An aspartate set in a strand, with leucine, isoleucine and valine side chains nearby, marks the binding site on the target, a VOC family protein from Halobacteria. The site also takes in an exposed strand edge and a group of phenylalanines.

Target sequence: MRVIGIDRVVIATDSVERTAETLDDRLGIGFGDLLTLTTETSGGENTLNSVIDTAGIGVDIVQPDPKDDDNAIANFVEEHGTGLYAIAFRVADLETARADLATDGIEPVGEITVGEFTELLYHPHDFDGLFVFLAEFPHAFETASRMEALGGEDR

Starting binder, a 64-residue miniprotein: MIELKVKMDADNPESIEKAVDELHEQFKAAGGVPPEDEEAALLFVQYLINKALTDHFINKHLGH

All structures and binding outcomes described here are computed, not measured.

In the starting model, the binder's N-terminal strand pairs with the target backbone from Leu34 to Glu40. Its second helix lies across the hydrophobic surface, where binder Lys51 forms a salt bridge with that aspartate, target Asp60. Mutations are always in the binder, and each variant is built on and compared with the baseline, the best design so far.

The first variant combines D37W and I58Y and ranks about level with the starting design. Tryptophan in the binder loop rests against target Leu150, as aspartate did. On the second helix, Tyr58 keeps the isoleucine's contacts with target Leu121 and Phe131, adds Phe133 and hydrogen-bonds to the Tyr122 backbone. These additions bring no evident benefit, and neither mutation is kept.

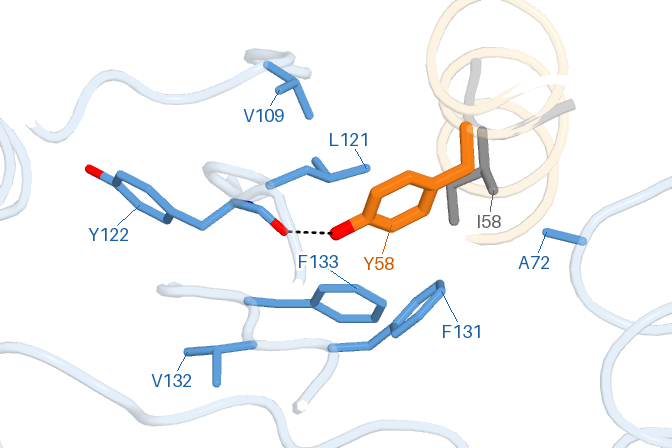
I58Y near target Leu121, Tyr122, Phe131 and Phe133, with the old side chain gray, the new one orange and target residues blue. Each close-up shows one of several predicted models, with close polar atoms joined by dashes; the text follows the consensus of the predictions, so the two can differ.

With F44L, in the second helix, predicted affinity falls. The phenylalanine ring sits among target Leu35, Ile52, Ala144 and Met147, whereas leucine only grazes Ile52. Binder Phe57 also loses target Val109 and Gly110. Leucine is hydrophobic but probably too small to span this pocket, so Phe44 stays.

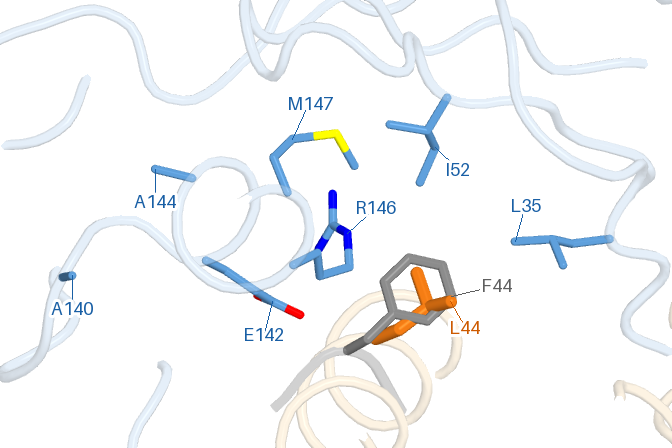
F44L among target Leu35, Ile52, Ala144 and Met147.

Pairing K18E with D55E leaves computed binding essentially unchanged. Position 18, on the first helix, has no lasting contact with the target whichever charge it carries. On the second helix, the longer Glu55 settles against target Ile73, which aspartate only brushed, but the baseline stands.

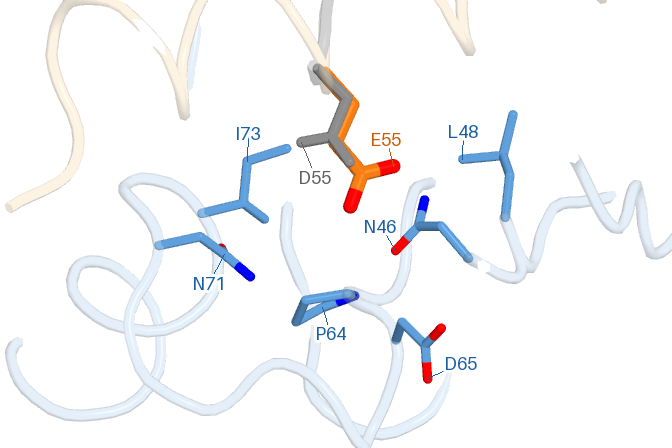
D55E beside target Asn46, Leu48, Asn71 and Ile73.

The variant carrying L23F and Q46M ranks worse and is dropped. In the baseline, binder Leu23 on the first helix meets target Leu37, and binder Gln46 on the second lies against target Val114 and Phe117. The variant cannot be placed reliably on the target. Crowding by the new ring is conceivable, but either mutation could be responsible.

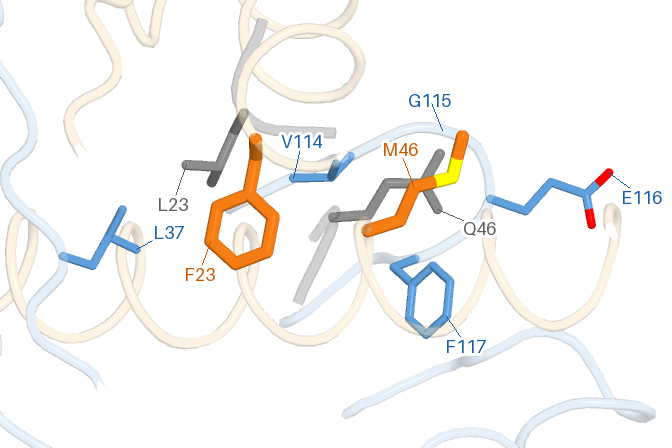
Q46M and L23F with target Leu37, Val114 and Phe117.

I2K and V6L, both in the binder strand, make little difference to predicted affinity and are not retained. The strand pairing does shift: the backbone of Val6 bonds to target Thr38 and Glu40, while that of Leu6 bonds to Thr36 and Thr38, with its side chain on Leu35 and Leu37. Binder Lys2 stays paired with target Leu34. This edge appears to accept more than one register.

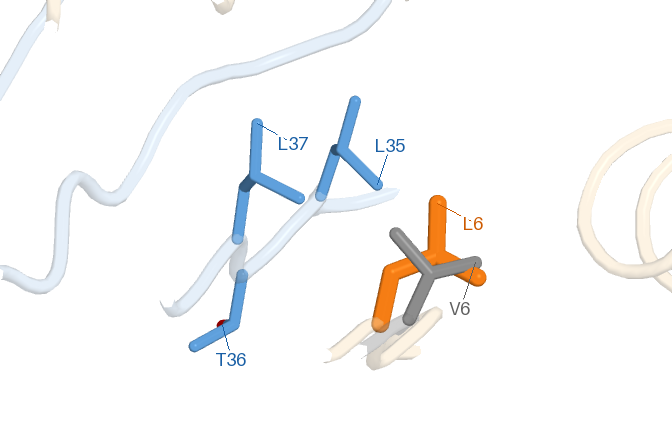
V6L with target Leu35, Thr36 and Leu37, the old binder laid onto the new pose.

Together, V6A and L53A are predicted to weaken binding, and both are discarded. Binder Val6 normally pairs with the target strand, and binder Leu53, on the second helix, touches target Ile112. The variant yields no dependable model of the complex. Alanine favors strands less than valine and buries less surface than leucine, so either truncation could contribute.

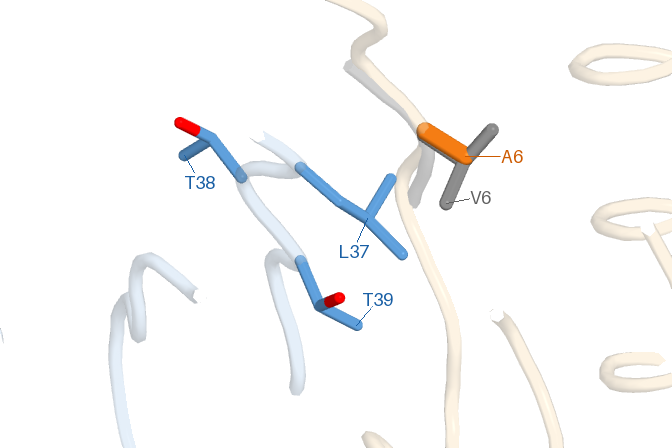
V6A with target Leu37, Thr38 and Thr39, the variant laid onto the earlier design's pose.

The ranking hardly moves with I2V and L62I, leaving the baseline as it is. Binder Val2 keeps its backbone pairing with target Leu34 but gives up the bond to Thr36 and the packing against Asp33 and Leu35. Near the binder's C terminus, Ile62 retains target Val109 and adds Phe131. The changes may offset each other, or both may be minor.

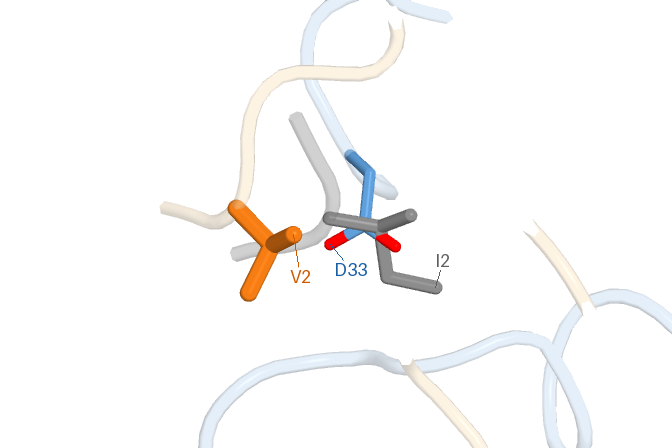
I2V beside target Asp33, the old binder laid onto the new pose.

A variant with K5Y and A40S is predicted to bind about as well as the baseline and is set aside. On the binder strand, Tyr5 exchanges the lysine's salt bridge to target Glu45 for packing and a hydrogen bond with target Glu40. Binder Ser40, on the second helix, sits more firmly against target Arg146. That salt bridge seems replaceable, at least in this combination.

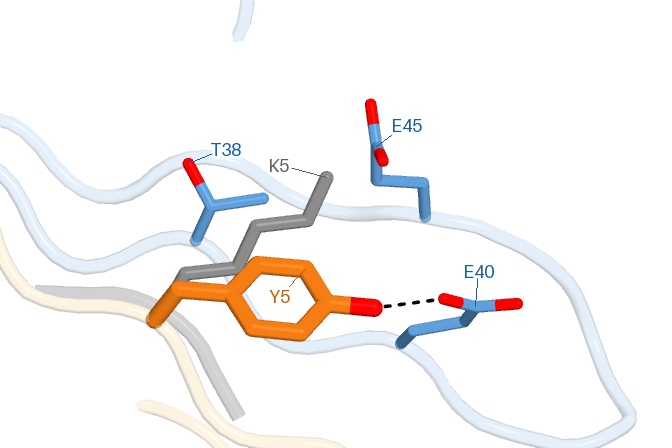
K5Y with target Thr38, Glu40 and Glu45.

Computed binding holds steady with D37A and D55Q, so neither is adopted here. Shortening binder loop residue 37 loosens its contact with target Leu150, while binder Gln55 reaches target Ile73 much as glutamate did. Since variants with tryptophan and alanine at position 37 rank alike, the Leu150 contact probably counts for little.

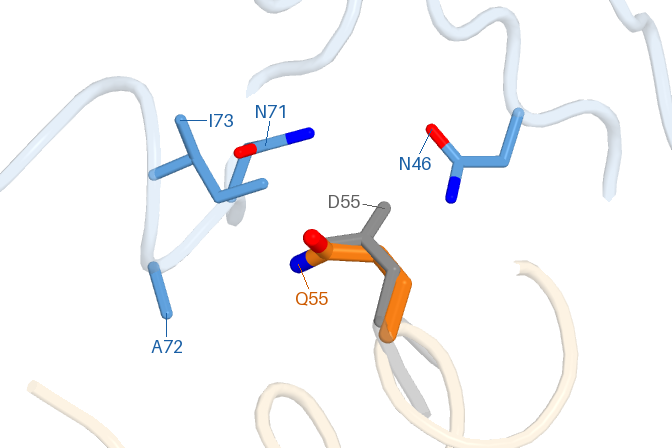
D55Q near target Asn46, Asn71, Ala72 and Ile73.

When N50L accompanies D55Q, predicted affinity rises sharply, and this variant becomes the baseline. In the middle of the second helix, Asn50 held a polar amide against target Ile112 and Val114. Leucine keeps those neighbors and extends to Phe117 and Glu119. Binder Gln55 contacts target Val62 and Ile73, and binder Leu43 gains target Ala140.

Leucine plausibly suits this largely nonpolar patch because it can be buried without stripping water from an amide. D55Q brought no gain alongside D37A, which points toward Leu50, although N50L is not tested alone.

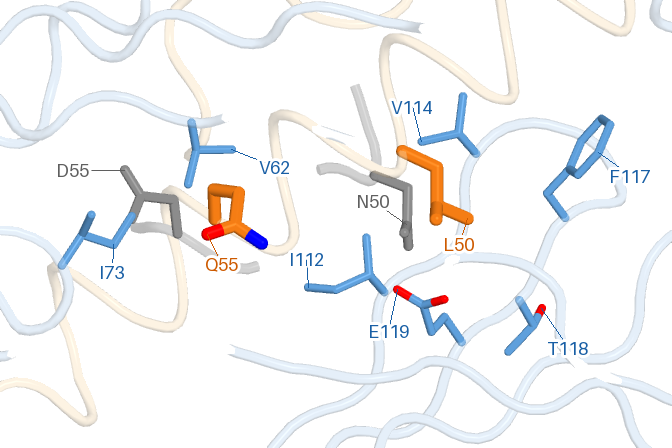
N50L and D55Q with target Val62, Ile73, Ile112, Val114, Phe117 and Glu119.

On this baseline, V6R with I58W ranks far worse and is rejected. Binder Val6 had paired with target Thr38, and binder Ile58 had nestled among target Tyr85, Leu121, Phe131 and Phe133. No trustworthy arrangement emerges for the variant. Tryptophan may overfill that pocket, or arginine may unsettle the strand, but the effects cannot be separated.

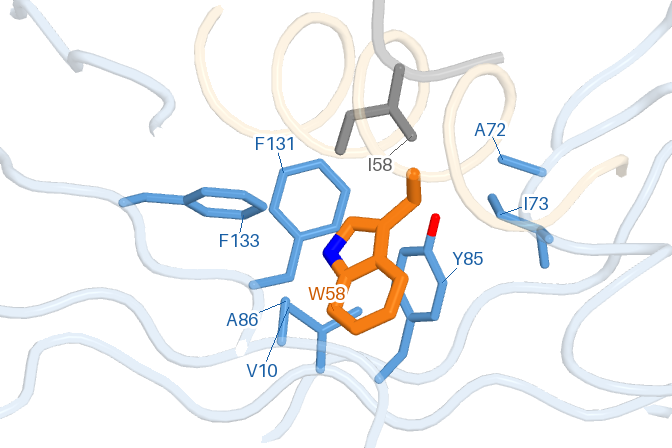
I58W near target Tyr85, Phe131 and Phe133, the variant laid onto the earlier design's pose.

L4I and A52L have no appreciable effect on predicted binding and are not carried forward. Binder Ile4 preserves the backbone bonds to target Leu34 and Thr36 and adds packing against Asp33 and Leu35. On the second helix, Leu52 reaches target Leu35 as well as Leu37. There seems to be room for these side chains but little reward.

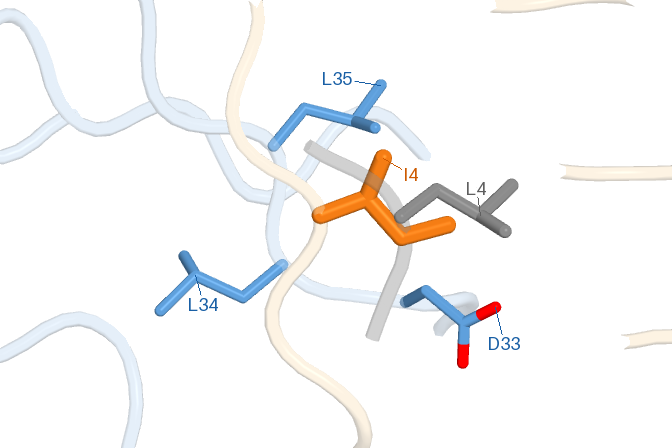
L4I alongside target Asp33, Leu34 and Leu35.

Computed binding goes down steeply with L50Q and K60E, and the baseline is kept. Binder Gln50 still lies against target Ile112, Val114 and Phe117, and even hydrogen-bonds to the backbone there, but binder Leu43 and Tyr47 both lose target Phe141. Position 60, late in the second helix, only skims the target before and after. The result fits a preference for a nonpolar residue at 50, though the charge reversal could also be costly near an acidic target surface.

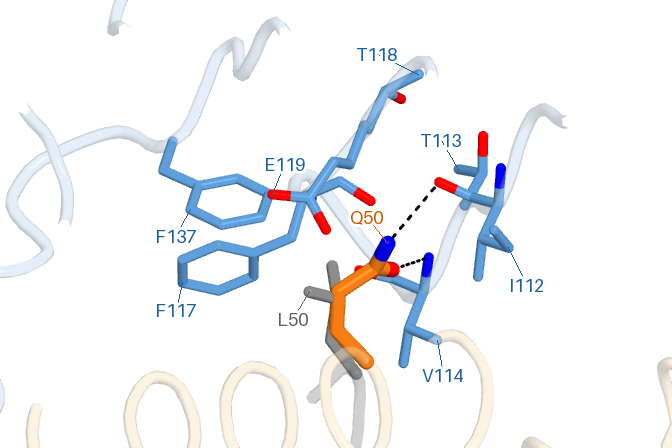
L50Q among target Ile112, Val114, Phe117 and Phe137.

The combination of L50N and K51Q is predicted to bind far worse and is not kept. The restored Asn50 makes only glancing contact with the patch that leucine covered. Binder Gln51 hydrogen-bonds to target Asp60, replacing the lysine's salt bridge and losing its contact with target Arg8. Binder Tyr47 also loses a hydrogen bond to target Asp7. Hydrophobic burial and charge pairing are lost together, so the share of each is unknown.

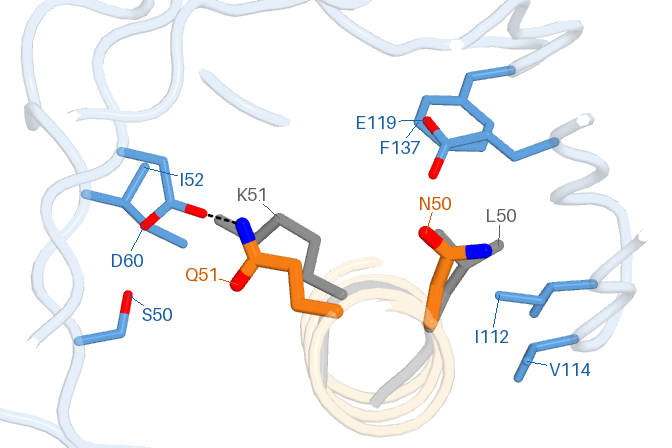
L50N and K51Q with target Asp60, Ile112, Val114 and Glu119.

Introducing D9Q and V20N lowers predicted affinity, and neither is retained. Gln9, in the loop after the binder strand, just reaches target Glu40, while position 20 on the first helix loses a marginal contact with target Val114. These small changes hardly explain the result. Binder Lys51 also loses its packing against target Asp60, so the polar Asn20 might act indirectly by disturbing the binder's fold.

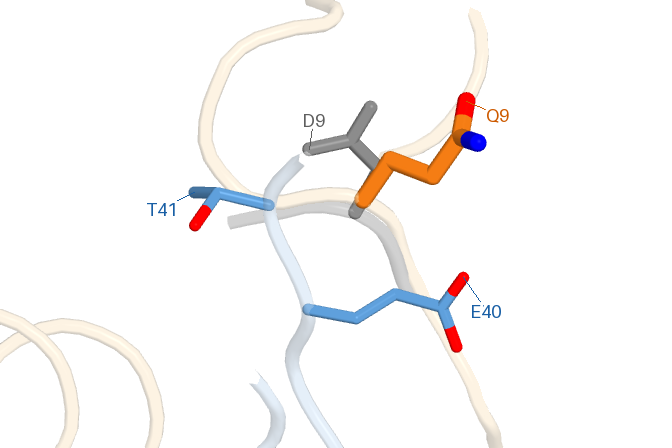
D9Q near target Glu40 and Thr41.

Q55A alone ranks about the same as the baseline, which keeps its glutamine. Alanine gives up target Val62 and scarcely reaches Ile73, while binder Met8 and His56 gain contacts with target Thr41. The Gln55 side chain thus appears dispensable, supporting the inference that Leu50 accounts for most of the earlier gain.

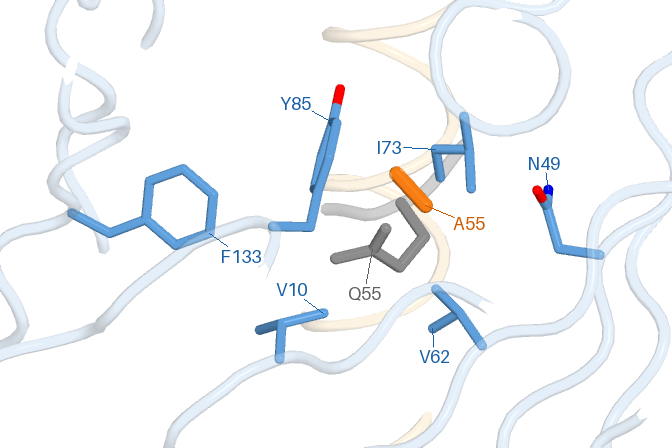
Q55A with target Val62, Ile73, Tyr85 and Phe133.

M1H and I49L are predicted to strengthen binding, and both enter the baseline. At the binder's N terminus, methionine lay against target Asp33, whereas histidine rests on Leu34 and hydrogen-bonds to Thr36. On the second helix, Leu49 keeps target Val114 and releases Leu37, which binder Leu4 now contacts. Binder Ile16 and Ala52 gain target Val114 and Leu48, respectively. A better anchored strand end or subtle repacking could explain the gain, and neither mutation can be credited alone.

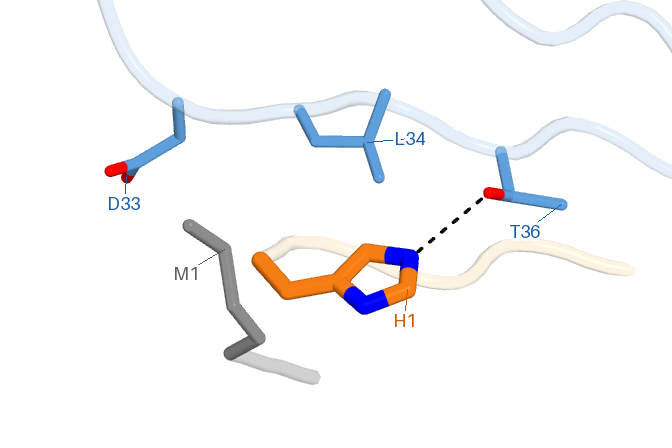
M1H with target Asp33, Leu34 and Thr36, the old binder laid onto the new pose.

With L43F, computed binding goes up, and the mutation is kept. Early in the second helix, leucine touched target Phe117, Ala140 and Phe141. The new ring keeps both phenylalanines and meets Pro138 in place of Ala140. Aromatic rings pack well against one another and against proline, which probably explains the improvement, although some contacts also shift elsewhere.

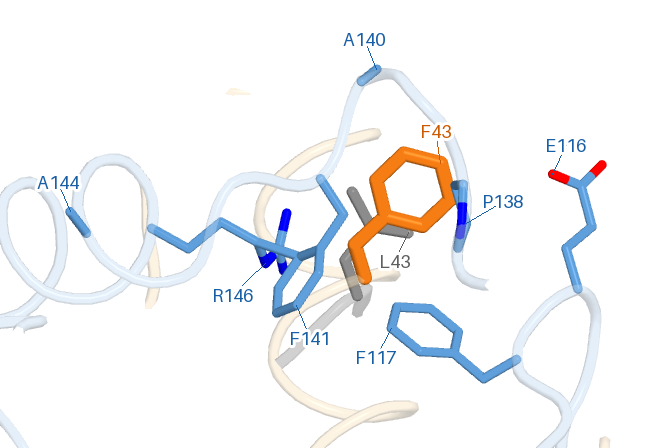
L43F among target Phe117, Pro138, Ala140 and Phe141.

This last variant is the best overall. It carries M1H, L43F, I49L, N50L and D55Q, ranks far better than the starting design and has a confidently predicted interface.

Final sequence: HIELKVKMDADNPESIEKAVDELHEQFKAAGGVPPEDEEAALFFVQYLLLKALTQHFINKHLGH

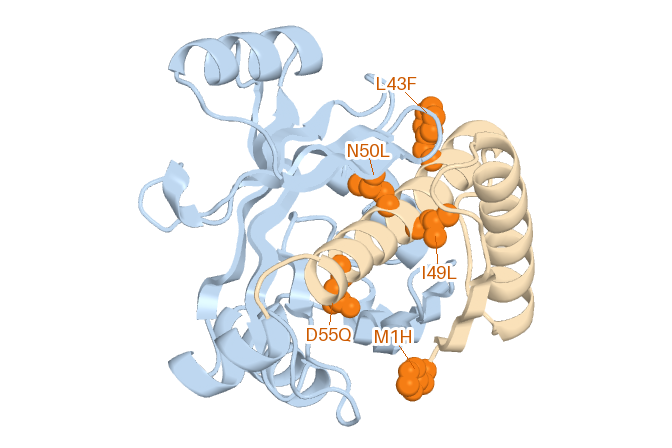
The whole final complex, with the target pale blue, the binder pale orange and side chains that differ from the start as orange spheres.

The predictions favor a binder that pairs a strand with target Leu34 to Glu40 and lays a largely hydrophobic helix beside it. On that helix, they favor leucine at position 50 against target Ile112, Val114 and Phe117, phenylalanine at 43 among target Phe117, Pro138 and Phe141, and lysine at 51 opposite target Asp60, though the lysine is never changed alone. Phenylalanine is also preferred to leucine at 44 in the starting design, although it is not among the final model's contacts. Binder Tyr47, Phe57 and Ile58 extend the packed face, and His1 and Leu49 are favored as a pair.

Binder positions 2, 4, 5, 37, 55 and 62 tolerate the substitutions tried, and extra contacts there do not by themselves raise predicted affinity. The predictions argue against a polar amide at 50, even one that forms hydrogen bonds. Less certainly, because each came with a second mutation, they disfavor alanine or arginine at 6, asparagine at 20, phenylalanine at 23, loss of the charge at 51, alanine at 53 and tryptophan at 58.